# Side-chain replacements in a minibinder against a nuclear transport factor 2 family protein

The site on this nuclear transport factor 2 family protein, from a Gammaproteobacteria bacterium, mixes phenylalanines, leucines and a proline with a lysine and other polar groups. A binder must cover the nonpolar surface without depriving those groups of hydrogen-bond partners. Here, judgments of binding rest on scoring predicted structures, not on measurement.

Target sequence: MDMNELEDRYAIRELVEGWSDGANHRDWAALEALFTDDAVWDVGAPLSFQAQGARPIVALLREKMEVAEFVVQTPHAPRIWLDGNSARARTTIHEICRFRDGAGLEMRGTYYDELVRLASGWRFRRRVFRVTCFNAVAPAGQAFSEGQQLWPER

Starting 72-residue binder: MTEALRRLEREVRTLVMLMSNEEDKRFALSFLRAALAAGDPNITFPEARREFINALLRHQRERERERERERQ

Predicted starting complex, target first:
């Protein structure tokens, strides 16, 4: 693996990790920066929704997260296929969340990503999520997420 | 209400909370109402879940086909 390929793989890994980190910490501006202007976010059955454009994608995520007391999405290391200025990535996701009404969700699934290298760096062109399984189970215990974030400043 | 049907209710309401499409939400809640009204004392949660998921996926495929026809 040459140094250019290594840099590309690292940058793509940072994008994949950046989605989960941005969602977990509600960093909407960081999430917008991950996408091309014409990107598509496509979440499959049983949820079955999609959005097109960086801002609409983040707006939809933000809207869906308004009911969540907390979300912790954990990405596995992605498998990456490079092809010049294009790439594909496949990432296993584990997600837990608790809703403000006390219900919850544990979910496992896979992101299938199409990425492009722009002058400004790599970006998601398309994110497709497919559910492997989920369970409507609330995480137990006290939440400590409110008011404990340190950086970046809100 | 049996434990199986209680678990089904939790799952259906969780999915509805995460859905965007109002027709899907109405379908899921209607399915839940029918299952609770039937009150099958012998149904297990895996059976109830499988029936719900299969019905929802069929509904979503039918909705997608209808959308495709309306675009033409």
């Amino acid at each position: 693996m040459d140094m250019n390929e290594l840099e590309d793989r690292y940058a793509i890994r940072e994008l994949v990790e950046g989605w989960s980190d941005g969602a977990n910490h509600r960093d909407w501006a960081a999430l917008e920066a991950l996408f091309t202007d014409d990107a598509v976010w496509d979440v499959g059955a049983p949820l079955s929704f999609q959005a097109q454009g960086a801002r609409p994608i983040v707006a939809l995520l933000r809207e869906k997260m308004e009911v969540a007391e907390f979300v912790v999405q954990t990405p596995h290391a992605p498998r990456i296929w490079l092809d010049g200025n294009s790439a594909r990535a496949r990432t296993t996701i584990h997600e837990i969340c608790r809703f403000r009404d006390g219900a919850g969700l544990e979910m496992r699934g896979t992101y299938y990503d199409e990425l492009v290298r722009l002058a400004s760096g790599w970006r998601f062109r398309r994110r497709v999520f497919r559910v492997t399984c989920f369970n409507a189970v609330a995480p137990a215990g006290q939440a400590f997420s409110e008011g404990q974030q340190l950086w970046p400043e809100r | 209400m049996t434990e199986a049907l209680r678990r089904l209710e939790r799952e259906v309401r969780t999915l509805v909370m995460l859905m965007s499409n109002e027709e899907d939400k109405r379908f899921a809640l209607s399915f839940l109402r029918a299952a609770l009204a039937a009150g099958d004392p012998n149904i297990t949660f895996p059976e109830a879940r499988r029936e719900f998921i299969n019905a929802l996926l069929r509904h979503q495929r039918e909705r997608e086909r209808e959308r495709e026809r309306e675009r033409q």

The binder initially meets the target through helix 1, the following loop and helix 3. Each round makes replacements in the running best binder and is compared against it.

## Round 1: glutamate 11 to aspartate and leucine 57 to isoleucine

The pair ranks worse and is dropped. In binder helix 1, Asp11 rests against target Phe134 as Glu11 did, while Ile57 in helix 3 settles onto target Ala45, which Leu57 only grazed. These contacts do not explain the decline.

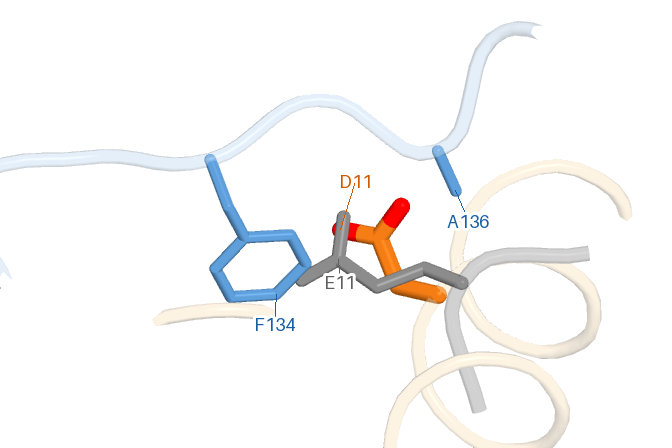
Glutamate 11 to aspartate near Phe134 and Ala136, with the old side chain gray, the new orange and target residues blue. Each close-up shows one of several predicted models, with close polar atoms joined by dashes; the text goes by what most predictions agree on, which may be fewer bonds.

## Round 2: leucine 15 to glutamate and leucine 56 to isoleucine

Predicted affinity is far lower, and the variant cannot be placed reliably. Binder Leu15 in helix 1 normally covers target Pro46 and Phe134, and Leu56 in helix 3 also meets Pro46. Burying a carboxylate there is probably costly, although neither replacement is isolated.

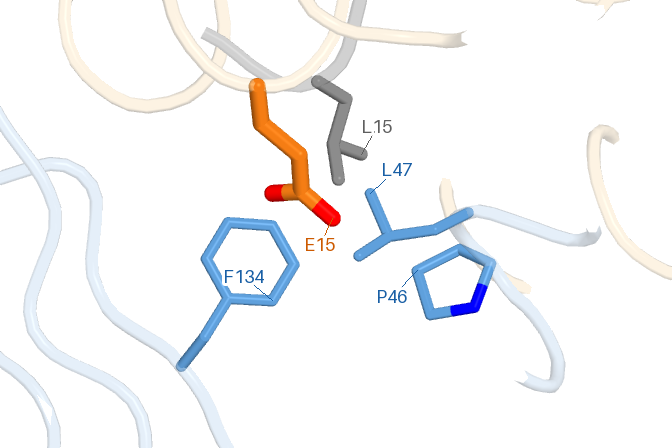
Leucine 15 to glutamate, overlaid on the earlier pose, near target Pro46, Leu47 and Phe134.

## Round 3: leucine 18 to phenylalanine and arginine 63 to aspartate

This variant scores far below the running best, and its position is uncertain. Binder Leu18 in helix 1 lies against target Leu47 and Phe99, whereas Arg63 only brushes target Ser48. A rigid ring may fit poorly, but the charge reversal could also contribute.

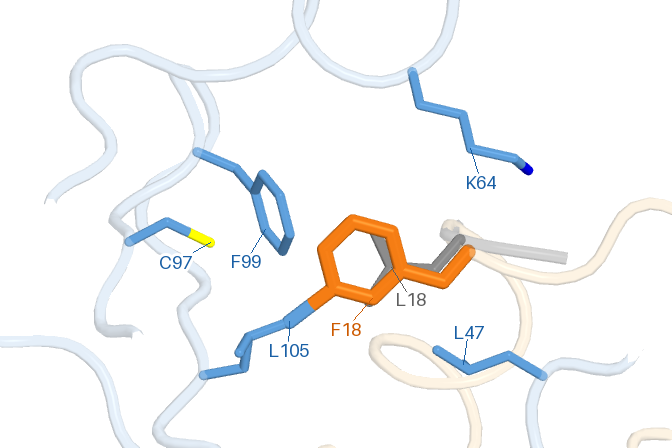
Leucine 18 to phenylalanine near target Leu47, Lys64 and Phe99.

## Round 4: arginine 10 to valine and methionine 19 to leucine

The modelled interface deteriorates. Binder Val10, like Arg10, scarcely reaches target Ala136. In the binder loop, Leu19 leans on target Leu47, where Met19 lightly touched Pro46, Leu47 and Lys64. Binder Leu18 gains target Phe134 and Leu57 gains Ala45, but Leu56 loses Pro46. This reshuffling offers no clear cause.

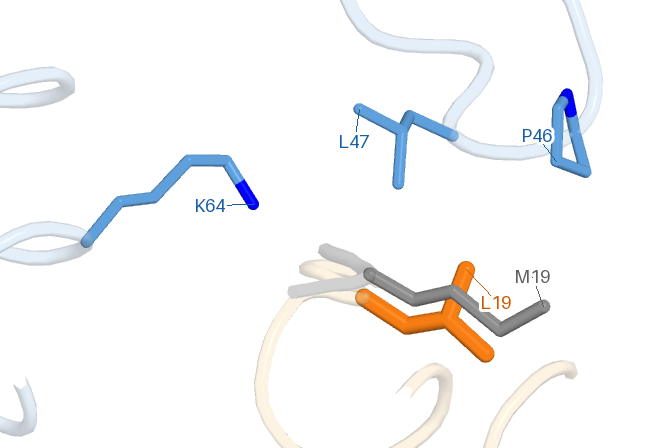
Methionine 19 to leucine near target Pro46, Leu47 and Lys64.

## Round 5: methionine 19 to leucine and serine 20 to alanine

The result is greatly inferior by the score, with no dependable binding arrangement. Alanine lacks the hydroxyl of binder Ser20, which hydrogen-bonds to target Lys64. Since Leu19 still allowed a placement in round 4, suspicion falls on this loss, without proof.

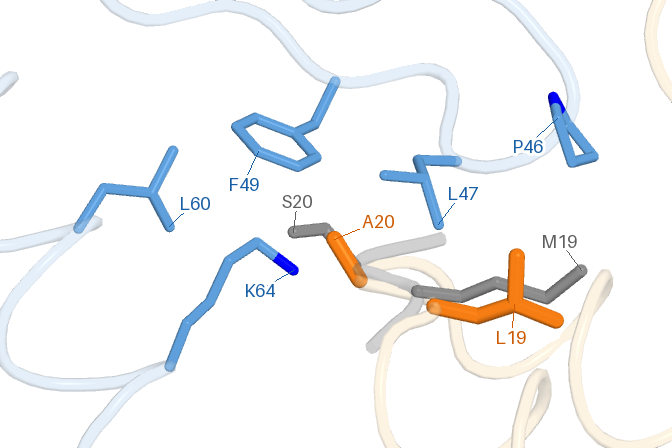
Serine 20 to alanine and methionine 19 to leucine near target Leu47, Phe49 and Lys64.

## Round 6: methionine 19 to serine

Alone, this replacement ranks far worse and leaves the docking unresolved. Binder Met19 barely contacts the target, so its role may be to support the loop in a way that small, polar serine cannot.

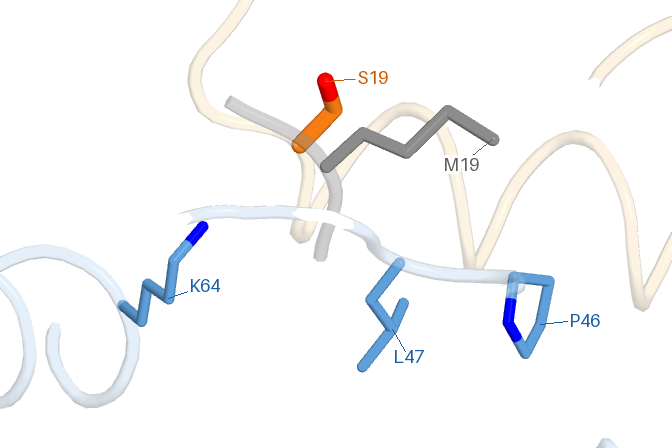
Methionine 19 to serine near target Pro46, Leu47 and Lys64.

## Round 7: leucine 15 to lysine

Predicted affinity is much lower, and no trustworthy complex emerges. The nonpolar surface of target Pro46 and Phe134, which binder Leu15 covers, presumably cannot repay the cost of stripping water from a charged amine.

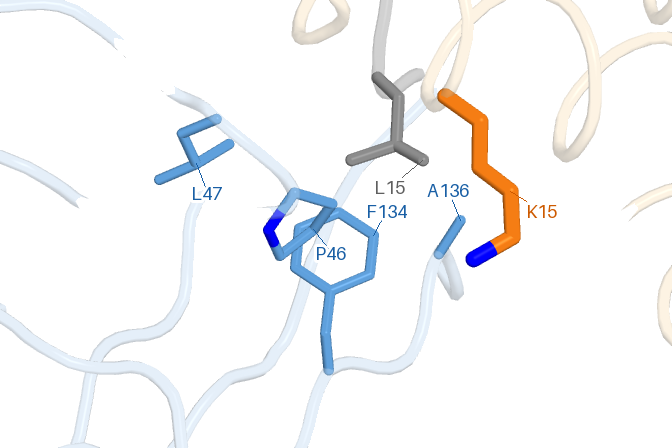
Leucine 15 to lysine near target Pro46, Leu47 and Phe134.

## Round 8: leucine 15 to phenylalanine and leucine 18 to phenylalanine

The modelled interface deteriorates sharply, and the binder's placement becomes doubtful. Both rings preserve the nonpolar character suited to target Pro46, Leu47, Phe99 and Phe134, so bulk or shape is the likely problem, at either position or both.

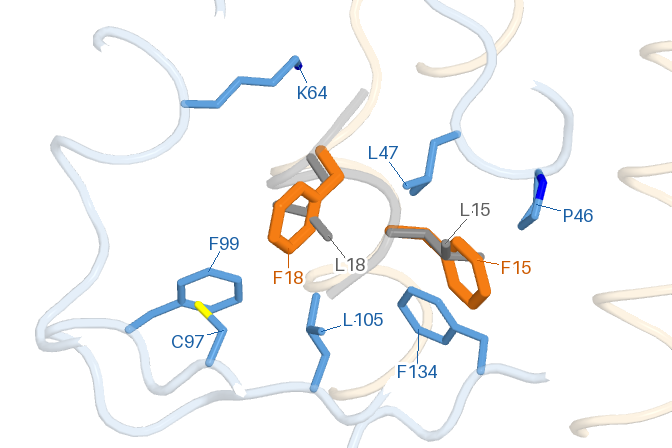
Leucines 15 and 18 to phenylalanine near target Pro46, Leu47, Phe99 and Phe134.

## Round 9: leucine 15 to glutamine

Glutamine scores far below leucine and yields no convincing orientation. Even a neutral amide appears too polar for the space beside target Pro46 and Phe134. The starting design remains the running best.

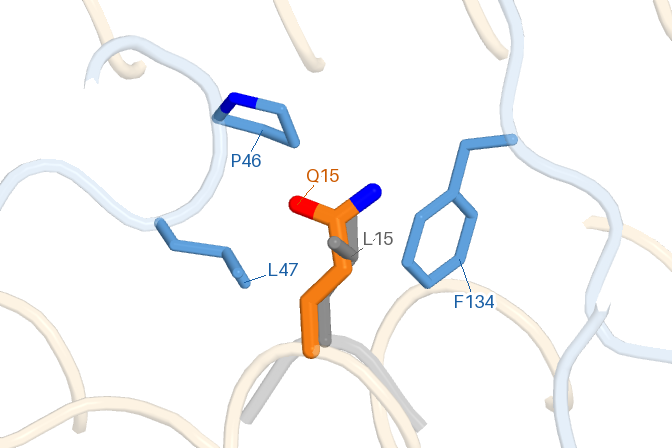
Leucine 15 to glutamine near target Pro46, Leu47 and Phe134.

## Round 10: aspartate 24 to glutamine and glutamine 60 to phenylalanine

The combination ranks much worse, without a reliable docked structure. Binder Asp24 in helix 2 only skims target Ser48, but Gln60 in helix 3 hydrogen-bonds to Ser48 and the Pro46 backbone. Phenylalanine cannot supply those bonds, making it the likelier cause.

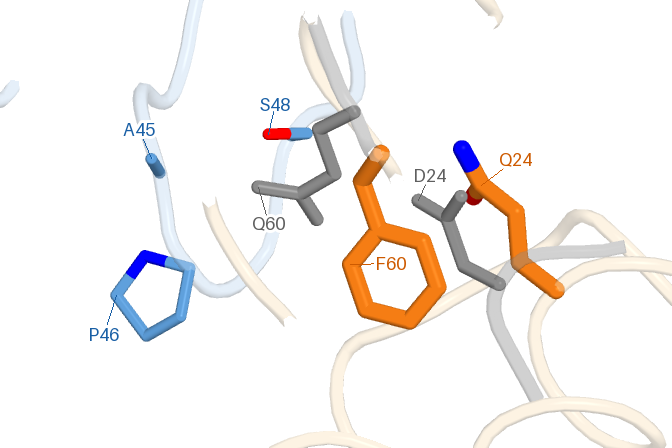
Glutamine 60 to phenylalanine and aspartate 24 to glutamine, overlaid on the earlier pose, near target Ala45, Pro46 and Ser48.

## Round 11: threonine 14 to valine and isoleucine 53 to phenylalanine

The modelled interface improves, and this becomes the running best. In binder helix 1, Val14 exchanges a hydroxyl for a methyl, keeping target Phe99 and Ala136 and adding Phe134. In helix 3, Phe53 reaches target Pro46, where Ile53 had no consistent contact.

Binder Glu11 also gains target Ala136, while binder Arg49 loses its hydrogen bond to the Phe134 backbone and Leu56 eases off Pro46. Better nonpolar coverage plausibly outweighs these losses, though neither replacement can be credited alone.

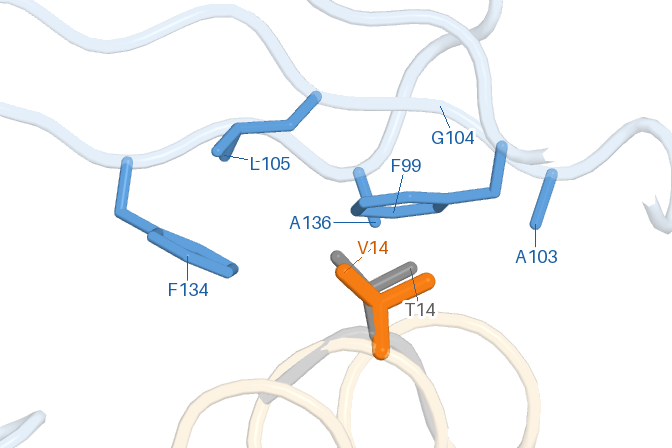
Threonine 14 to valine near target Phe99, Phe134 and Ala136.

## Round 12: glutamate 11 to aspartate and serine 20 to aspartate

Predicted affinity is higher, and both replacements are carried forward. Binder Asp20 lies against target Phe49, as Ser20 does in the preceding model, and turns the hydrogen bond with target Lys64 into a salt bridge. Binder Asp11 trades packing against target Phe134 and Ala136 for a hydrogen bond to the Ala136 backbone. Because Asp11 accompanied a decline in round 1, the salt bridge is the more tempting explanation, but the backgrounds differ.

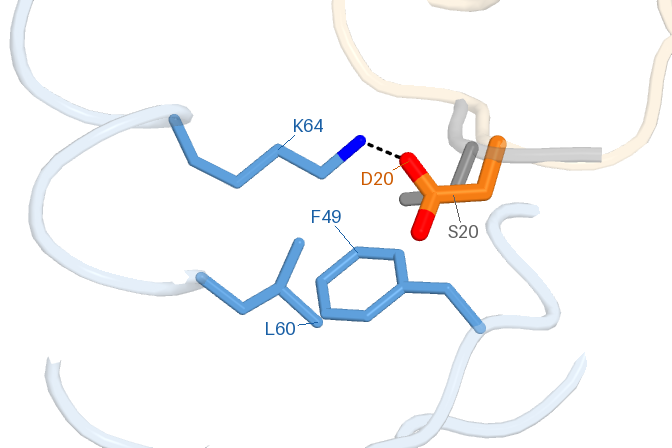
Serine 20 to aspartate near target Phe49, Leu60 and Lys64.

## Round 13: aspartate 11 to glutamine

This single replacement is superior by the score and joins the running best. Binder Gln11 keeps the hydrogen bond to the target Ala136 backbone, adds another to Asn135 and nestles against both. Its longer reach and an amide that both donates and accepts probably suit this strand. Meanwhile, contact with target Phe134 passes from binder Val14 to Phe53.

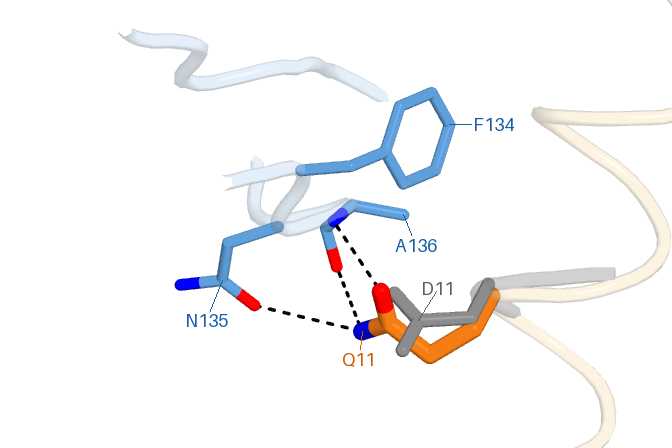
Aspartate 11 to glutamine near target Phe134, Asn135 and Ala136.

## Round 14: leucine 15 to isoleucine and methionine 19 to lysine

The variant scores below the running best. Binder Ile15 keeps target Pro46 and Phe134 but loses Leu47, which Leu15 reaches by this stage. Binder Lys19, unlike the loosely engaged methionine, lies against target Leu47 and hydrogen-bonds to the Pro46 and Leu47 backbone, while binder Gln60 loses its hold on Pro46. The new bonds may merely displace useful ones.

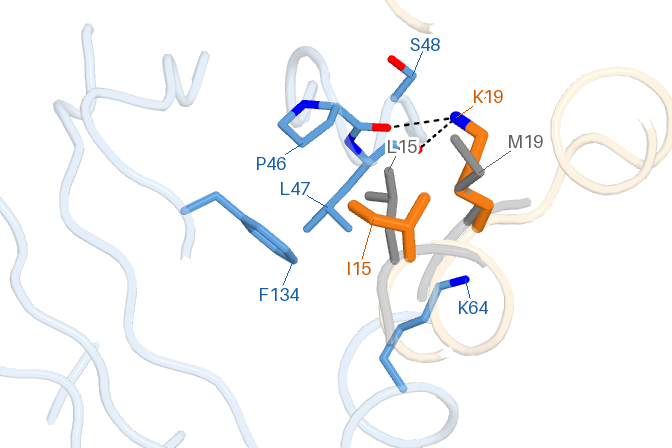
Leucine 15 to isoleucine and methionine 19 to lysine near target Pro46, Leu47 and Phe134.

## Round 15: glutamine 60 to lysine

Lysine ranks far worse. Like glutamine, binder Lys60 touches target Pro46 and hydrogen-bonds to its backbone and to Ser48, so the contacts leave the drop unexplained. A charge may be harder to accommodate here than an amide.

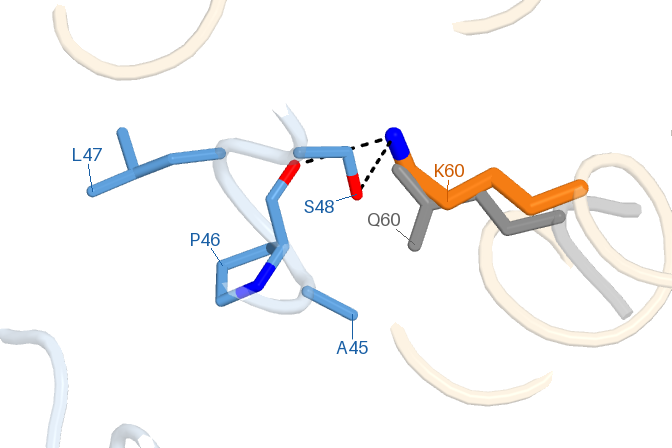
Glutamine 60 to lysine near target Pro46 and Ser48.

## Round 16: leucine 56 to histidine

Predicted affinity is far lower, and the complex is no longer modelled with confidence. Binder Leu56 by now only grazes target Pro46, so a polar ring may instead disturb packing around helix 3.

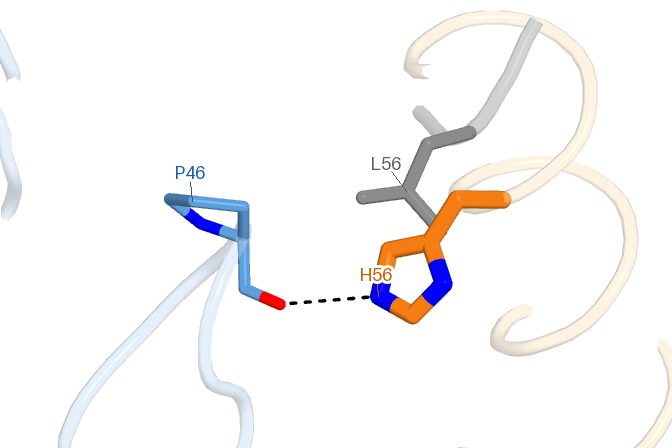
Leucine 56 to histidine near target Pro46.

## The resulting complex

The best design comes from round 13 and carries Gln11, Val14, Asp20 and Phe53. It ranks far better than the start, with a confidently predicted interface.

Its sequence: MTEALRRLERQVRVLVMLMDNEEDKRFALSFLRAALAAGDPNITFPEARREFFNALLRHQRERERERERERQ

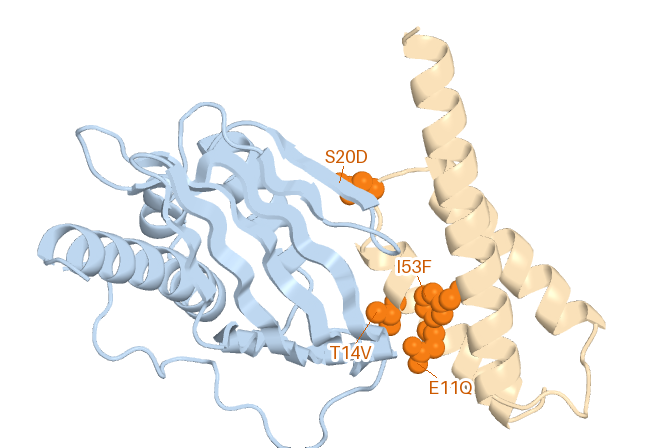
The final complex, with the target pale blue, the binder pale orange and side chains differing from the start as orange spheres.

## What the predictions favor

The predictions favor a nonpolar center, with binder Leu15 and Leu18 covering target Pro46, Leu47, Phe99 and Phe134. Binder Met17, never varied, meets target Val67 and Phe99, while Val14 and Phe53, supported only as a pair, extend the coverage.

Around this center, the models favor matched polar groups on the binder: an amide at 11 for target Asn135 and Ala136, a carboxylate at 20 for target Lys64, and a neutral amide at 60 for target Ser48 and the Pro46 backbone.

They disfavor polar or charged side chains at binder position 15, lysine at 60 and, on evidence from paired replacements, aromatic rings at 15, 18 or 60. Binder Met19 and Leu56 also appear worth keeping, since every variant that replaces either ranks worse despite their slight contact with the target.